Client: How does a small protein grip a surface where greasy side chains lie among charges and exposed backbone? That is the problem at this site on a DUF4426 domain-containing protein from Xanthomonadaceae.

The target is: MRTTLTLLLGTALLLGCSAEPSSPPAGNPASSANQQEATARIGDTTVRATVLQTALLGELVADKYGIARADNQVMLLVGLRQGESSKEISVPARITATATDLRGQRHTIELRELHSGELLDYLGTVQVSLPDTLRFELDITLENGAHSTMRFNREFLPL

The starting minibinder, 65 residues long, is: MERYRLDENRYVEVDDDDNAYFYDGDEVKYYPKDKLEFGPDMAPGFRRLFFEYDGEVVEVQVRER

The two are predicted to dock like this:
Amino acid sequence: MRTTLTLLLGTALLLGCSAEPSSPPAGNPASSANQQEATARIGDTTVRATVLQTALLGELVADKYGIARADNQVMLLVGLRQGESSKEISVPARITATATDLRGQRHTIELRELHSGELLDYLGTVQVSLPDTLRFELDITLENGAHSTMRFNREFLPL
Amino acid sequence: MERYRLDENRYVEVDDDDNAYFYDGDEVKYYPKDKLEFGPDMAPGFRRLFFEYDGEVVEVQVRER
Repeated sequence: MRTTLTLLLGTALLLGCSAEPSSPPAGNPASSANQQEATARIGDTTVRATVLQTALLGELVADKYGIARADNQVMLLVGLRQGESSKEISVPARITATATDLRGQRHTIELRELHSGELLDYLGTVQVSLPDTLRFELDITLENGAHSTMRFNREFLPL
Repeated sequence: MERYRLDENRYVEVDDDDNAYFYDGDEVKYYPKDKLEFGPDMAPGFRRLFFEYDGEVVEVQVRER
């Protein structure tokens, strides 16, 4: 068993193809813009995070989530899924979440578990002064110890 | 009309106009669109459907149309 160097083969290609910034996959602009979803991968696990002002939730949704509806409150909803797209399963994680506003004020977002059947998501809220942009940072640790930090910015305007 | 199972005895069917039928054993209850709410899901191509049943809010994962 000698994997003697495929040295010559491996190098030549390199080429200096500048991998310019990996564009996010070209999603339909309407679907991406409207959902304000951020994604990241940790091994086989996909993390998805969504934020929105809670006044945009319906009353049943807000009641189920146990949160108030308000223009100046932002919900953070985080889900971790593993497996094939037609049969993804929820996986648990330890998540530390913060939001920093344009004035540099940092807010810790306390997350709690939302269970719906076998689905598991994490929910928290944070107050916002409108208009503002919040920079979110999520430190995520899976049960197997894998860790990642997820960062994204979102603008919030008066409704 | 697609069927979404909640457990052994309960499932939801959603029609093309976003009305729903909730089945609980042998019982069926109709929910017109204005008695339902939809929310986000963490899986692409899905959304969450919410409705009131017996004083509780039921949540189910459904496919985006």

Consultant: Each patch calls for its own chemistry. The target offers a helix bearing Leu60, Val61, Lys64 and Tyr65, strands that mix leucines with Arg48, Arg81 and Asp121, and a polar loop containing Glu88. Every structure and outcome here is computed, with no measured affinity behind it. Each candidate is compared with the reference, the best design so far.

Client: What does E52M do, in the binder's sixth strand?

Consultant: Predicted affinity is about unchanged, so the starting design remains the reference. Glu52 only grazes target Leu60, whereas methionine rests against it. A nonpolar side chain is a reasonable partner for leucine, but this added contact brings no evident benefit.

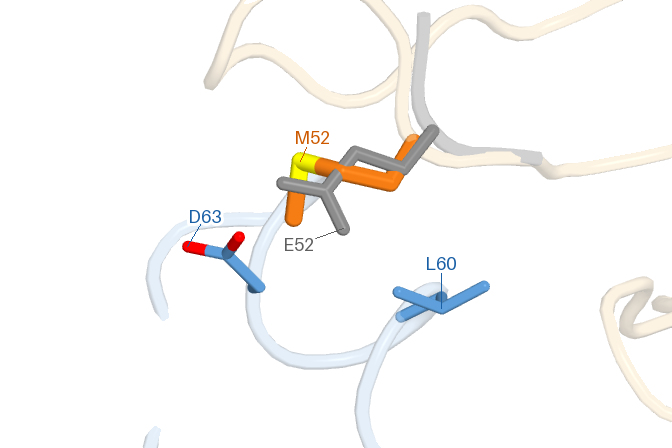
E52M beside target Leu60 and Asp63, with the old side chain gray, the new one orange and target residues blue. Dashes in these pictures mark polar contacts in a single prediction; the text follows the consensus of the predictions, so the two can differ.

Client: And E37Y, in the fifth strand?

Consultant: Predicted binding is far weaker. Binder Glu37 lies against target Gly58, Glu59 and Leu60, and hydrogen-bonds to the backbone of target Glu59, Leu60 and Val61. A helix begins there, and its free amide groups and partial positive charge suit a carboxylate. Tyrosine presumably cannot reproduce this cap, and the candidate has no reliable bound arrangement.

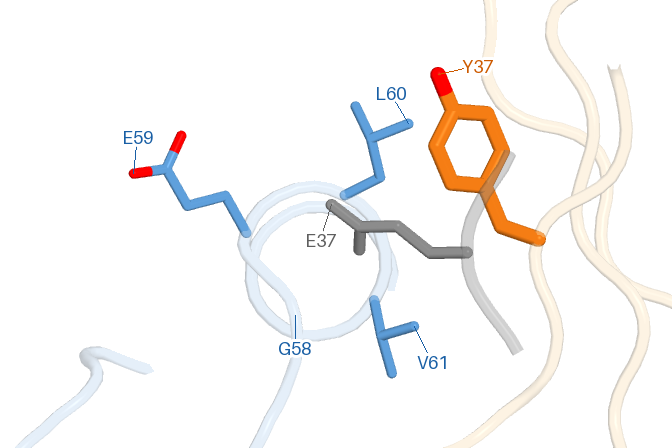
E37Y with target Gly58, Glu59, Leu60 and Val61.

Client: How about Q61W, in the seventh strand?

Consultant: It is expected to reduce affinity. Tryptophan keeps glutamine's contact with target Leu119 and adds packing and a hydrogen bond to target Ser116. Binder Pro40, Pro44 and Arg48 also pick up target Leu77, Glu88 and Tyr65, respectively, while binder Met42 loses target Gly79. The bulky ring may shift the fit, but these contacts do not clearly explain the decline.

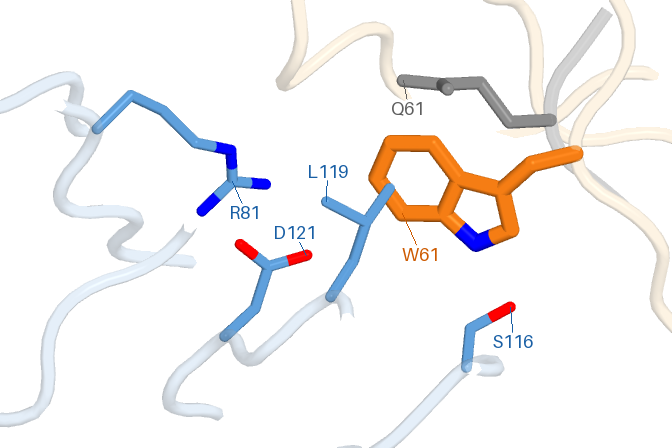
Q61W among target Arg81, Ser116, Leu119 and Asp121.

Client: What happens with V57F, on that same strand?

Consultant: Predicted affinity falls sharply. Binder Val57 nestles against target Leu60 and Lys64, and its backbone hydrogen-bonds to that lysine. With phenylalanine, the binder cannot be placed with confidence. The ring may be too large for a spot where strand and helix approach so closely.

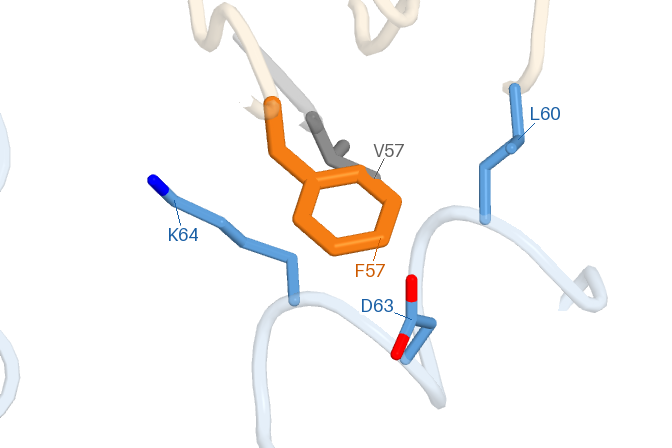
V57F laid onto the reference pose, with target Leu60, Asp63 and Lys64.

Client: How does R48K fare, in the binder's sixth strand?

Consultant: Predicted binding stays much the same, and the edit is not kept. Binder Arg48 forms a salt bridge with target Asp121 while sitting near the like charge of target Arg81. Lysine preserves the bridge without that close approach, suggesting that either positive side chain serves.

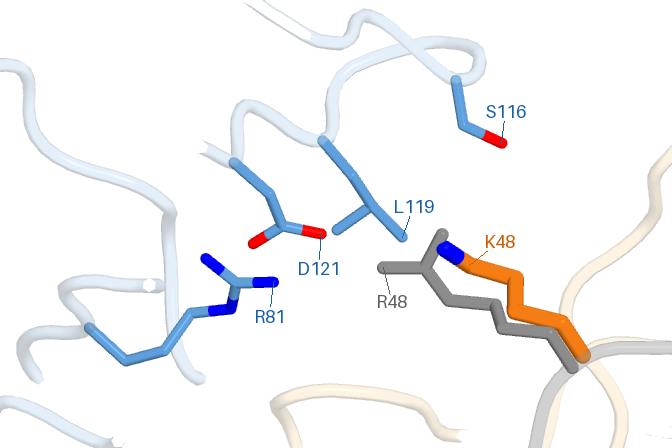
R48K with target Arg81, Ser116, Leu119 and Asp121.

Client: And F50Q, two residues along?

Consultant: This is predicted to weaken binding greatly. The ring of binder Phe50 lies against Val61, Lys64 and Tyr65 on the target helix, and glutamine leaves no trustworthy pose. A polar amide is probably a poor substitute for that broad nonpolar face.

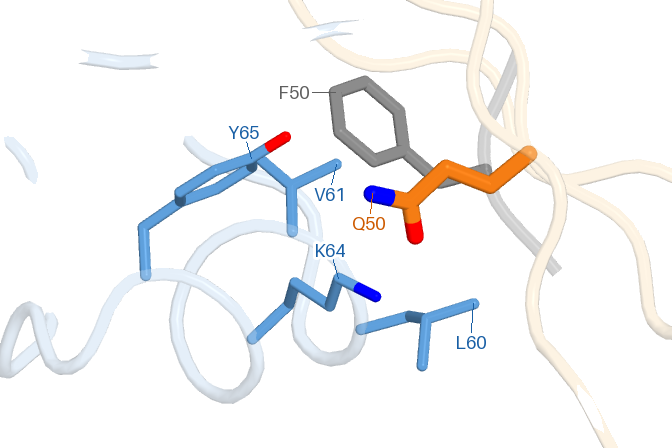
F50Q facing target Leu60, Val61, Lys64 and Tyr65.

Client: What about E37R, back in the fifth strand?

Consultant: Predicted affinity decreases steeply. No dependable complex emerges to replace the one with glutamate's backbone hydrogen bonds. Arginine is positive and donates hydrogen bonds, so it is likely mismatched with a helix end that offers donors of its own.

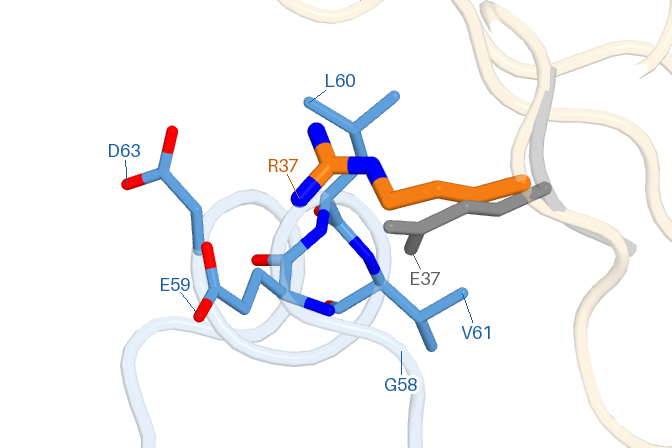
E37R superimposed on the reference pose, with target Gly58 through Val61 and Asp63.

Client: What does a small polar residue do there, in E37S?

Consultant: It is expected to reduce affinity greatly. Serine still touches target Leu60, but the backbone hydrogen bonds and the packing against target Gly58 and Glu59 disappear. Although serine often caps helices, here it seems too short, and it lacks the charge.

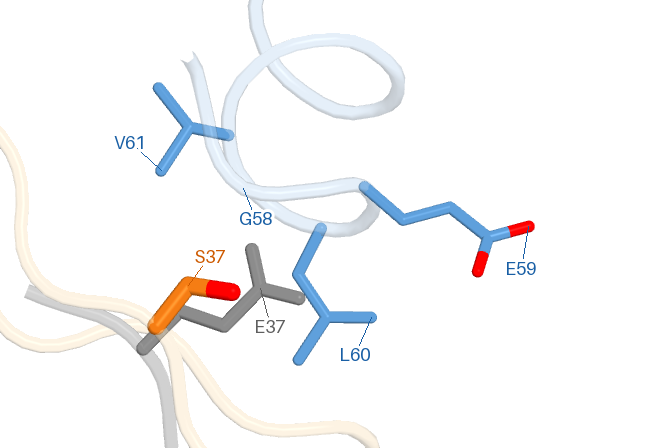
E37S beside target Gly58, Glu59, Leu60 and Val61.

Client: And a branched one, in E37V?

Consultant: Predicted binding is much weaker, and the binder's placement becomes uncertain. Valine's side chain cannot accept the hydrogen bonds that glutamate receives, so it may leave the target's backbone amides without a partner.

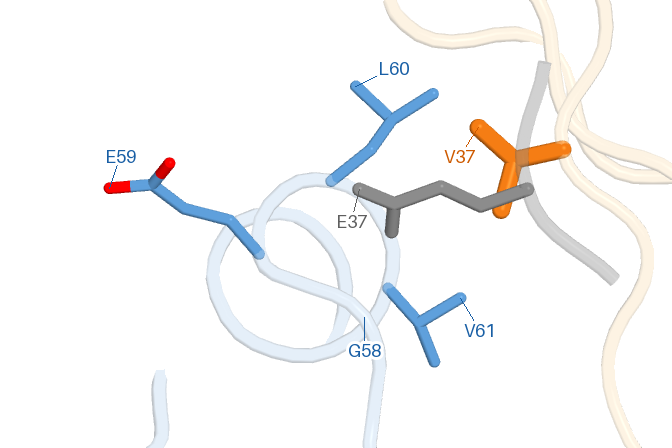
E37V with target residues Gly58 through Val61.

Client: What is the effect of P44G, in the loop after the binder's fifth strand?

Consultant: Predicted affinity decreases. Binder Pro44 rests against target Arg48, whereas glycine makes only faint contact with target Ser85 and Glu88. Nearby, binder Met42 loses its packing against target Val78 and Gly79. Trading a rigid ring for flexible glycine may loosen the loop as well as remove a contact.

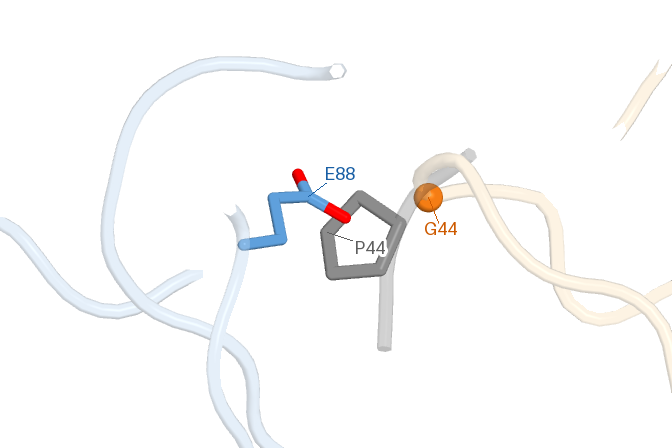
P44G near target Glu88, with the reference binder laid onto the candidate's pose.

Client: How does E52I compare, in the sixth strand?

Consultant: Predicted affinity falls. Isoleucine turns glutamate's glancing contact with target Leu60 into packing, just as methionine does without penalty. That contact therefore does not explain the result, though isoleucine's stiffer, branched shape might fit less comfortably.

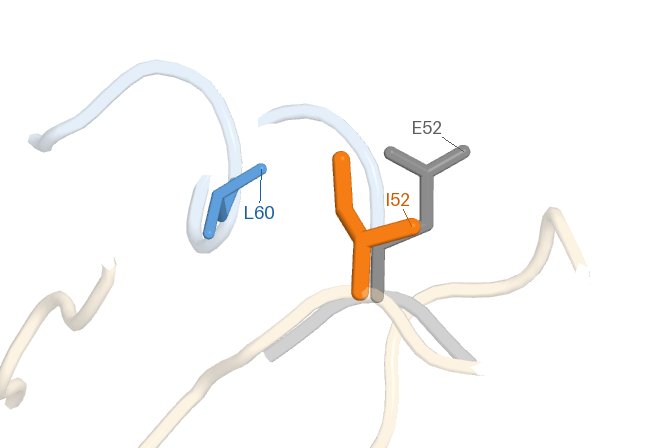
E52I next to target Leu60.

Client: What comes of V57K, in the seventh strand?

Consultant: A large decrease in predicted affinity. Valine's fit against target Leu60 and Lys64 gives way to an unresolved pose. Repulsion from Lys64 could contribute, but since uncharged phenylalanine also fares badly, a need for compactness may be the common cause.

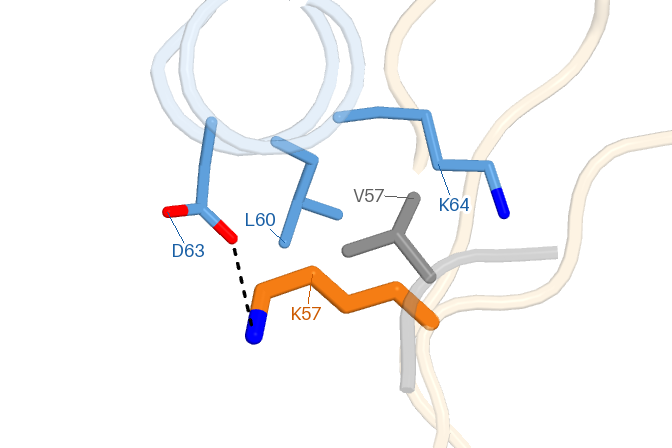
V57K near target Leu60, Asp63 and Lys64.

Client: And K35E, a charge reversal in a binder loop?

Consultant: Predicted affinity holds roughly level, so the starting design is still the reference. Lysine and glutamate both merely brush target Leu60. The position appears too peripheral for its charge to matter much.

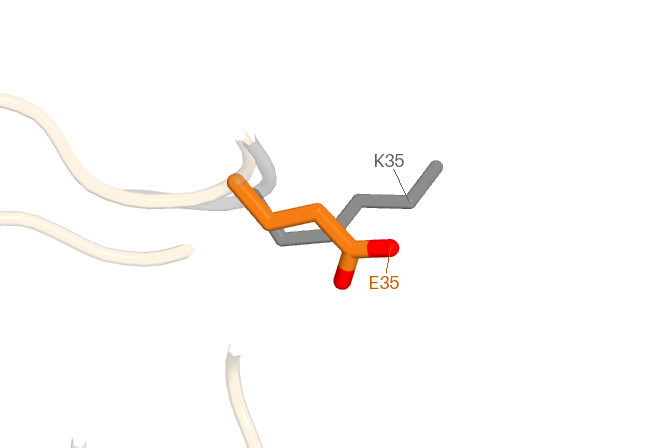
K35E in close-up, with no target residue near enough to be drawn.

Client: What does E37L do, in the fifth strand?

Consultant: It is predicted to weaken binding severely, with no convincing bound structure. Leucine approaches glutamate in size and might seem a natural neighbor for target Leu60. Apparently nonpolar bulk cannot replace hydrogen bonds to the helix backbone.

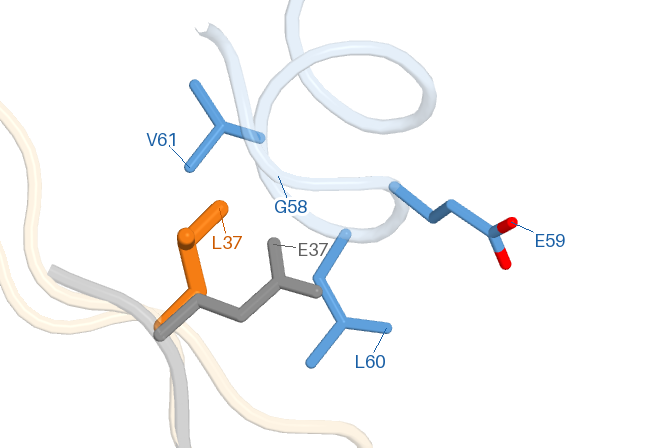
E37L overlaid on the reference pose, with target Gly58 through Val61.

Client: And E37K?

Consultant: Predicted affinity falls a long way, and the docking is again unreliable. Lysine has reach and flexibility, but its positive tip cannot accept hydrogen bonds from the target backbone. Together with the other replacements, this suggests that the helix end needs an acceptor, ideally negative, at glutamate's reach.

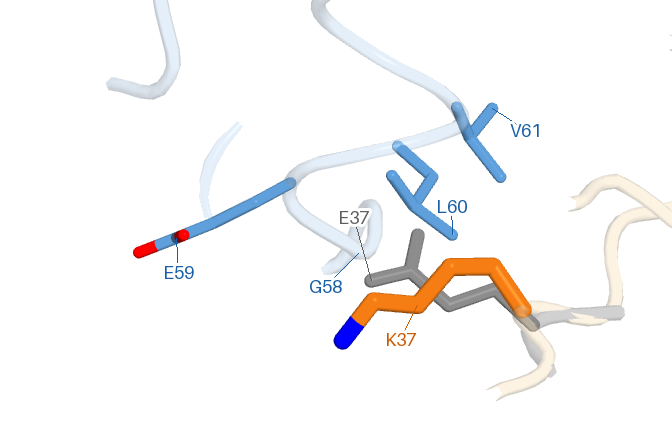
E37K placed on the reference pose, with target Gly58 through Val61.

Client: What about A43E, in the loop after the binder's fifth strand?

Consultant: Predicted affinity rises, and this candidate becomes the reference. Alanine scarcely reaches target Arg48 and Glu88, whereas glutamate lies against target Arg81. It also comes near the like charge of target Glu88. The longer reach and positive neighborhood plausibly outweigh that repulsion, although no salt bridge is evident.

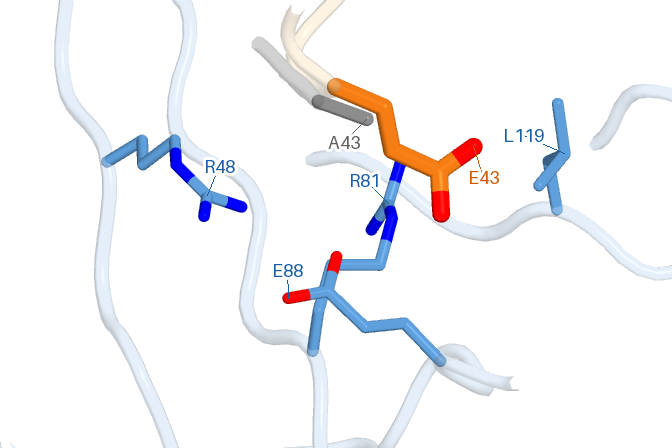
A43E among target Arg48, Arg81, Glu88 and Leu119.

Client: How does G39F fare, in the fifth strand?

Consultant: It is expected to enhance affinity, and it joins A43E in the reference. Glycine has no consistent contact with the target, while phenylalanine settles against target Leu52, Leu57, Val61 and Met75. Covering this hydrophobic patch is the likely benefit. Binder Glu43 also gains a hydrogen bond to the backbone of target Glu88, and binder Arg48 now meets target Leu119.

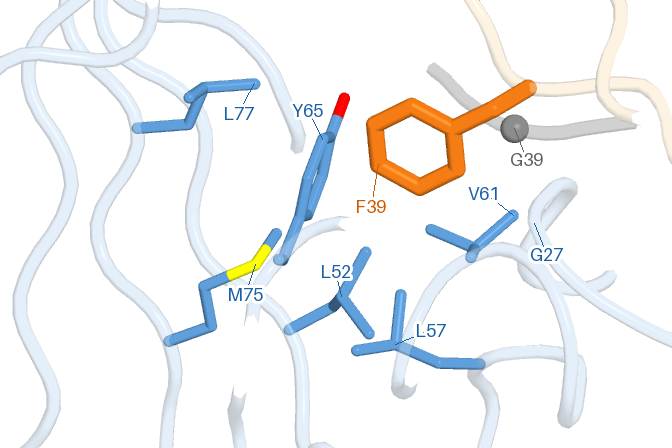
G39F with target residues including Leu52, Leu57, Val61, Tyr65, Met75 and Leu77.

Client: And P44F, in the loop beside binder Glu43?

Consultant: Predicted binding is far weaker, so the edit is dropped. Proline rests against target Arg48, but phenylalanine only skims that residue and target Glu88. Binder Glu43 loses its bond to the Glu88 backbone, and binder Arg48 loses target Leu119, though binder Glu59 gains a hydrogen bond to target Ser116. Since glycine also does poorly here, proline's constrained ring probably helps shape the loop.

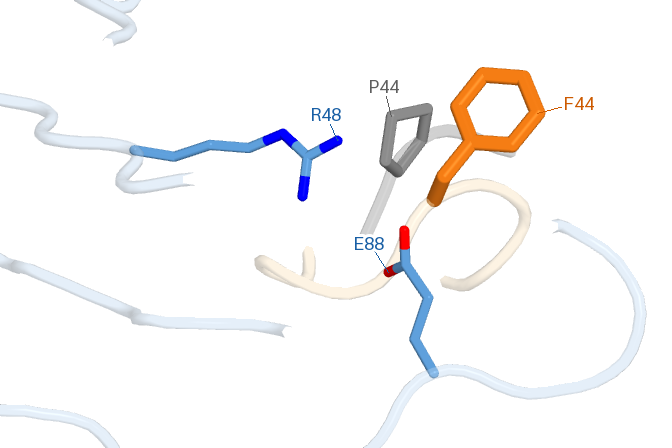
P44F beside target Arg48 and Glu88.

Client: Which design comes out best overall?

Consultant: The one carrying A43E+G39F. Its predicted binding is far stronger than the starting design's, and its interface is modelled with confidence.

Its sequence is: MERYRLDENRYVEVDDDDNAYFYDGDEVKYYPKDKLEFFPDMEPGFRRLFFEYDGEVVEVQVRER

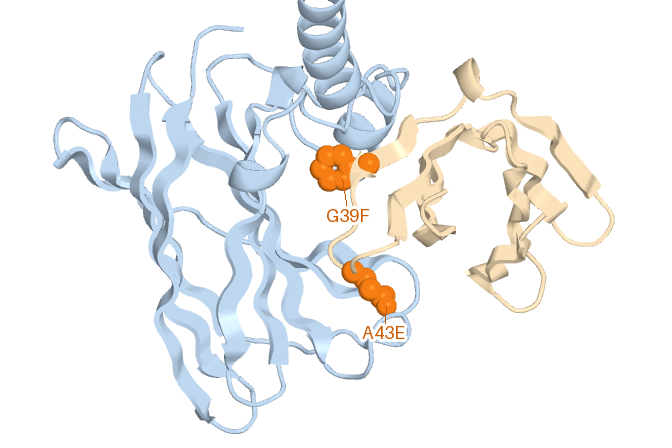
The whole final complex, with the target pale blue, the binder pale orange and the side chains changed by A43E+G39F as orange spheres.

Client: So what does this target want from a binder?

Consultant: At the target helix, the predictions favor binder Glu37 to cap the backbone, aromatic Phe50 against the helix face, and compact Val57 beside target Leu60 and Lys64. They also favor binder Phe39 over the hydrophobic patch of target Leu52, Leu57, Val61 and Met75.

In the binder loop, they favor Pro44 against target Arg48, along with Glu43, which in the final complex hydrogen-bonds to the backbone of target Ser86 and Glu88. Binder Met42 contacts target Arg48, Leu77 and Gly79, though no edit tests it. Either arginine or lysine at binder position 48 can pair with target Asp121.

The predictions argue against replacing the capping glutamate or the loop proline, enlarging binder Val57, or trading binder Phe50 for a polar amide. They also disfavor tryptophan at binder position 61 and isoleucine at 52, where added contact comes with lower predicted affinity. Extra bulk seems most useful where a small binder residue faces unused target surface of matching chemistry.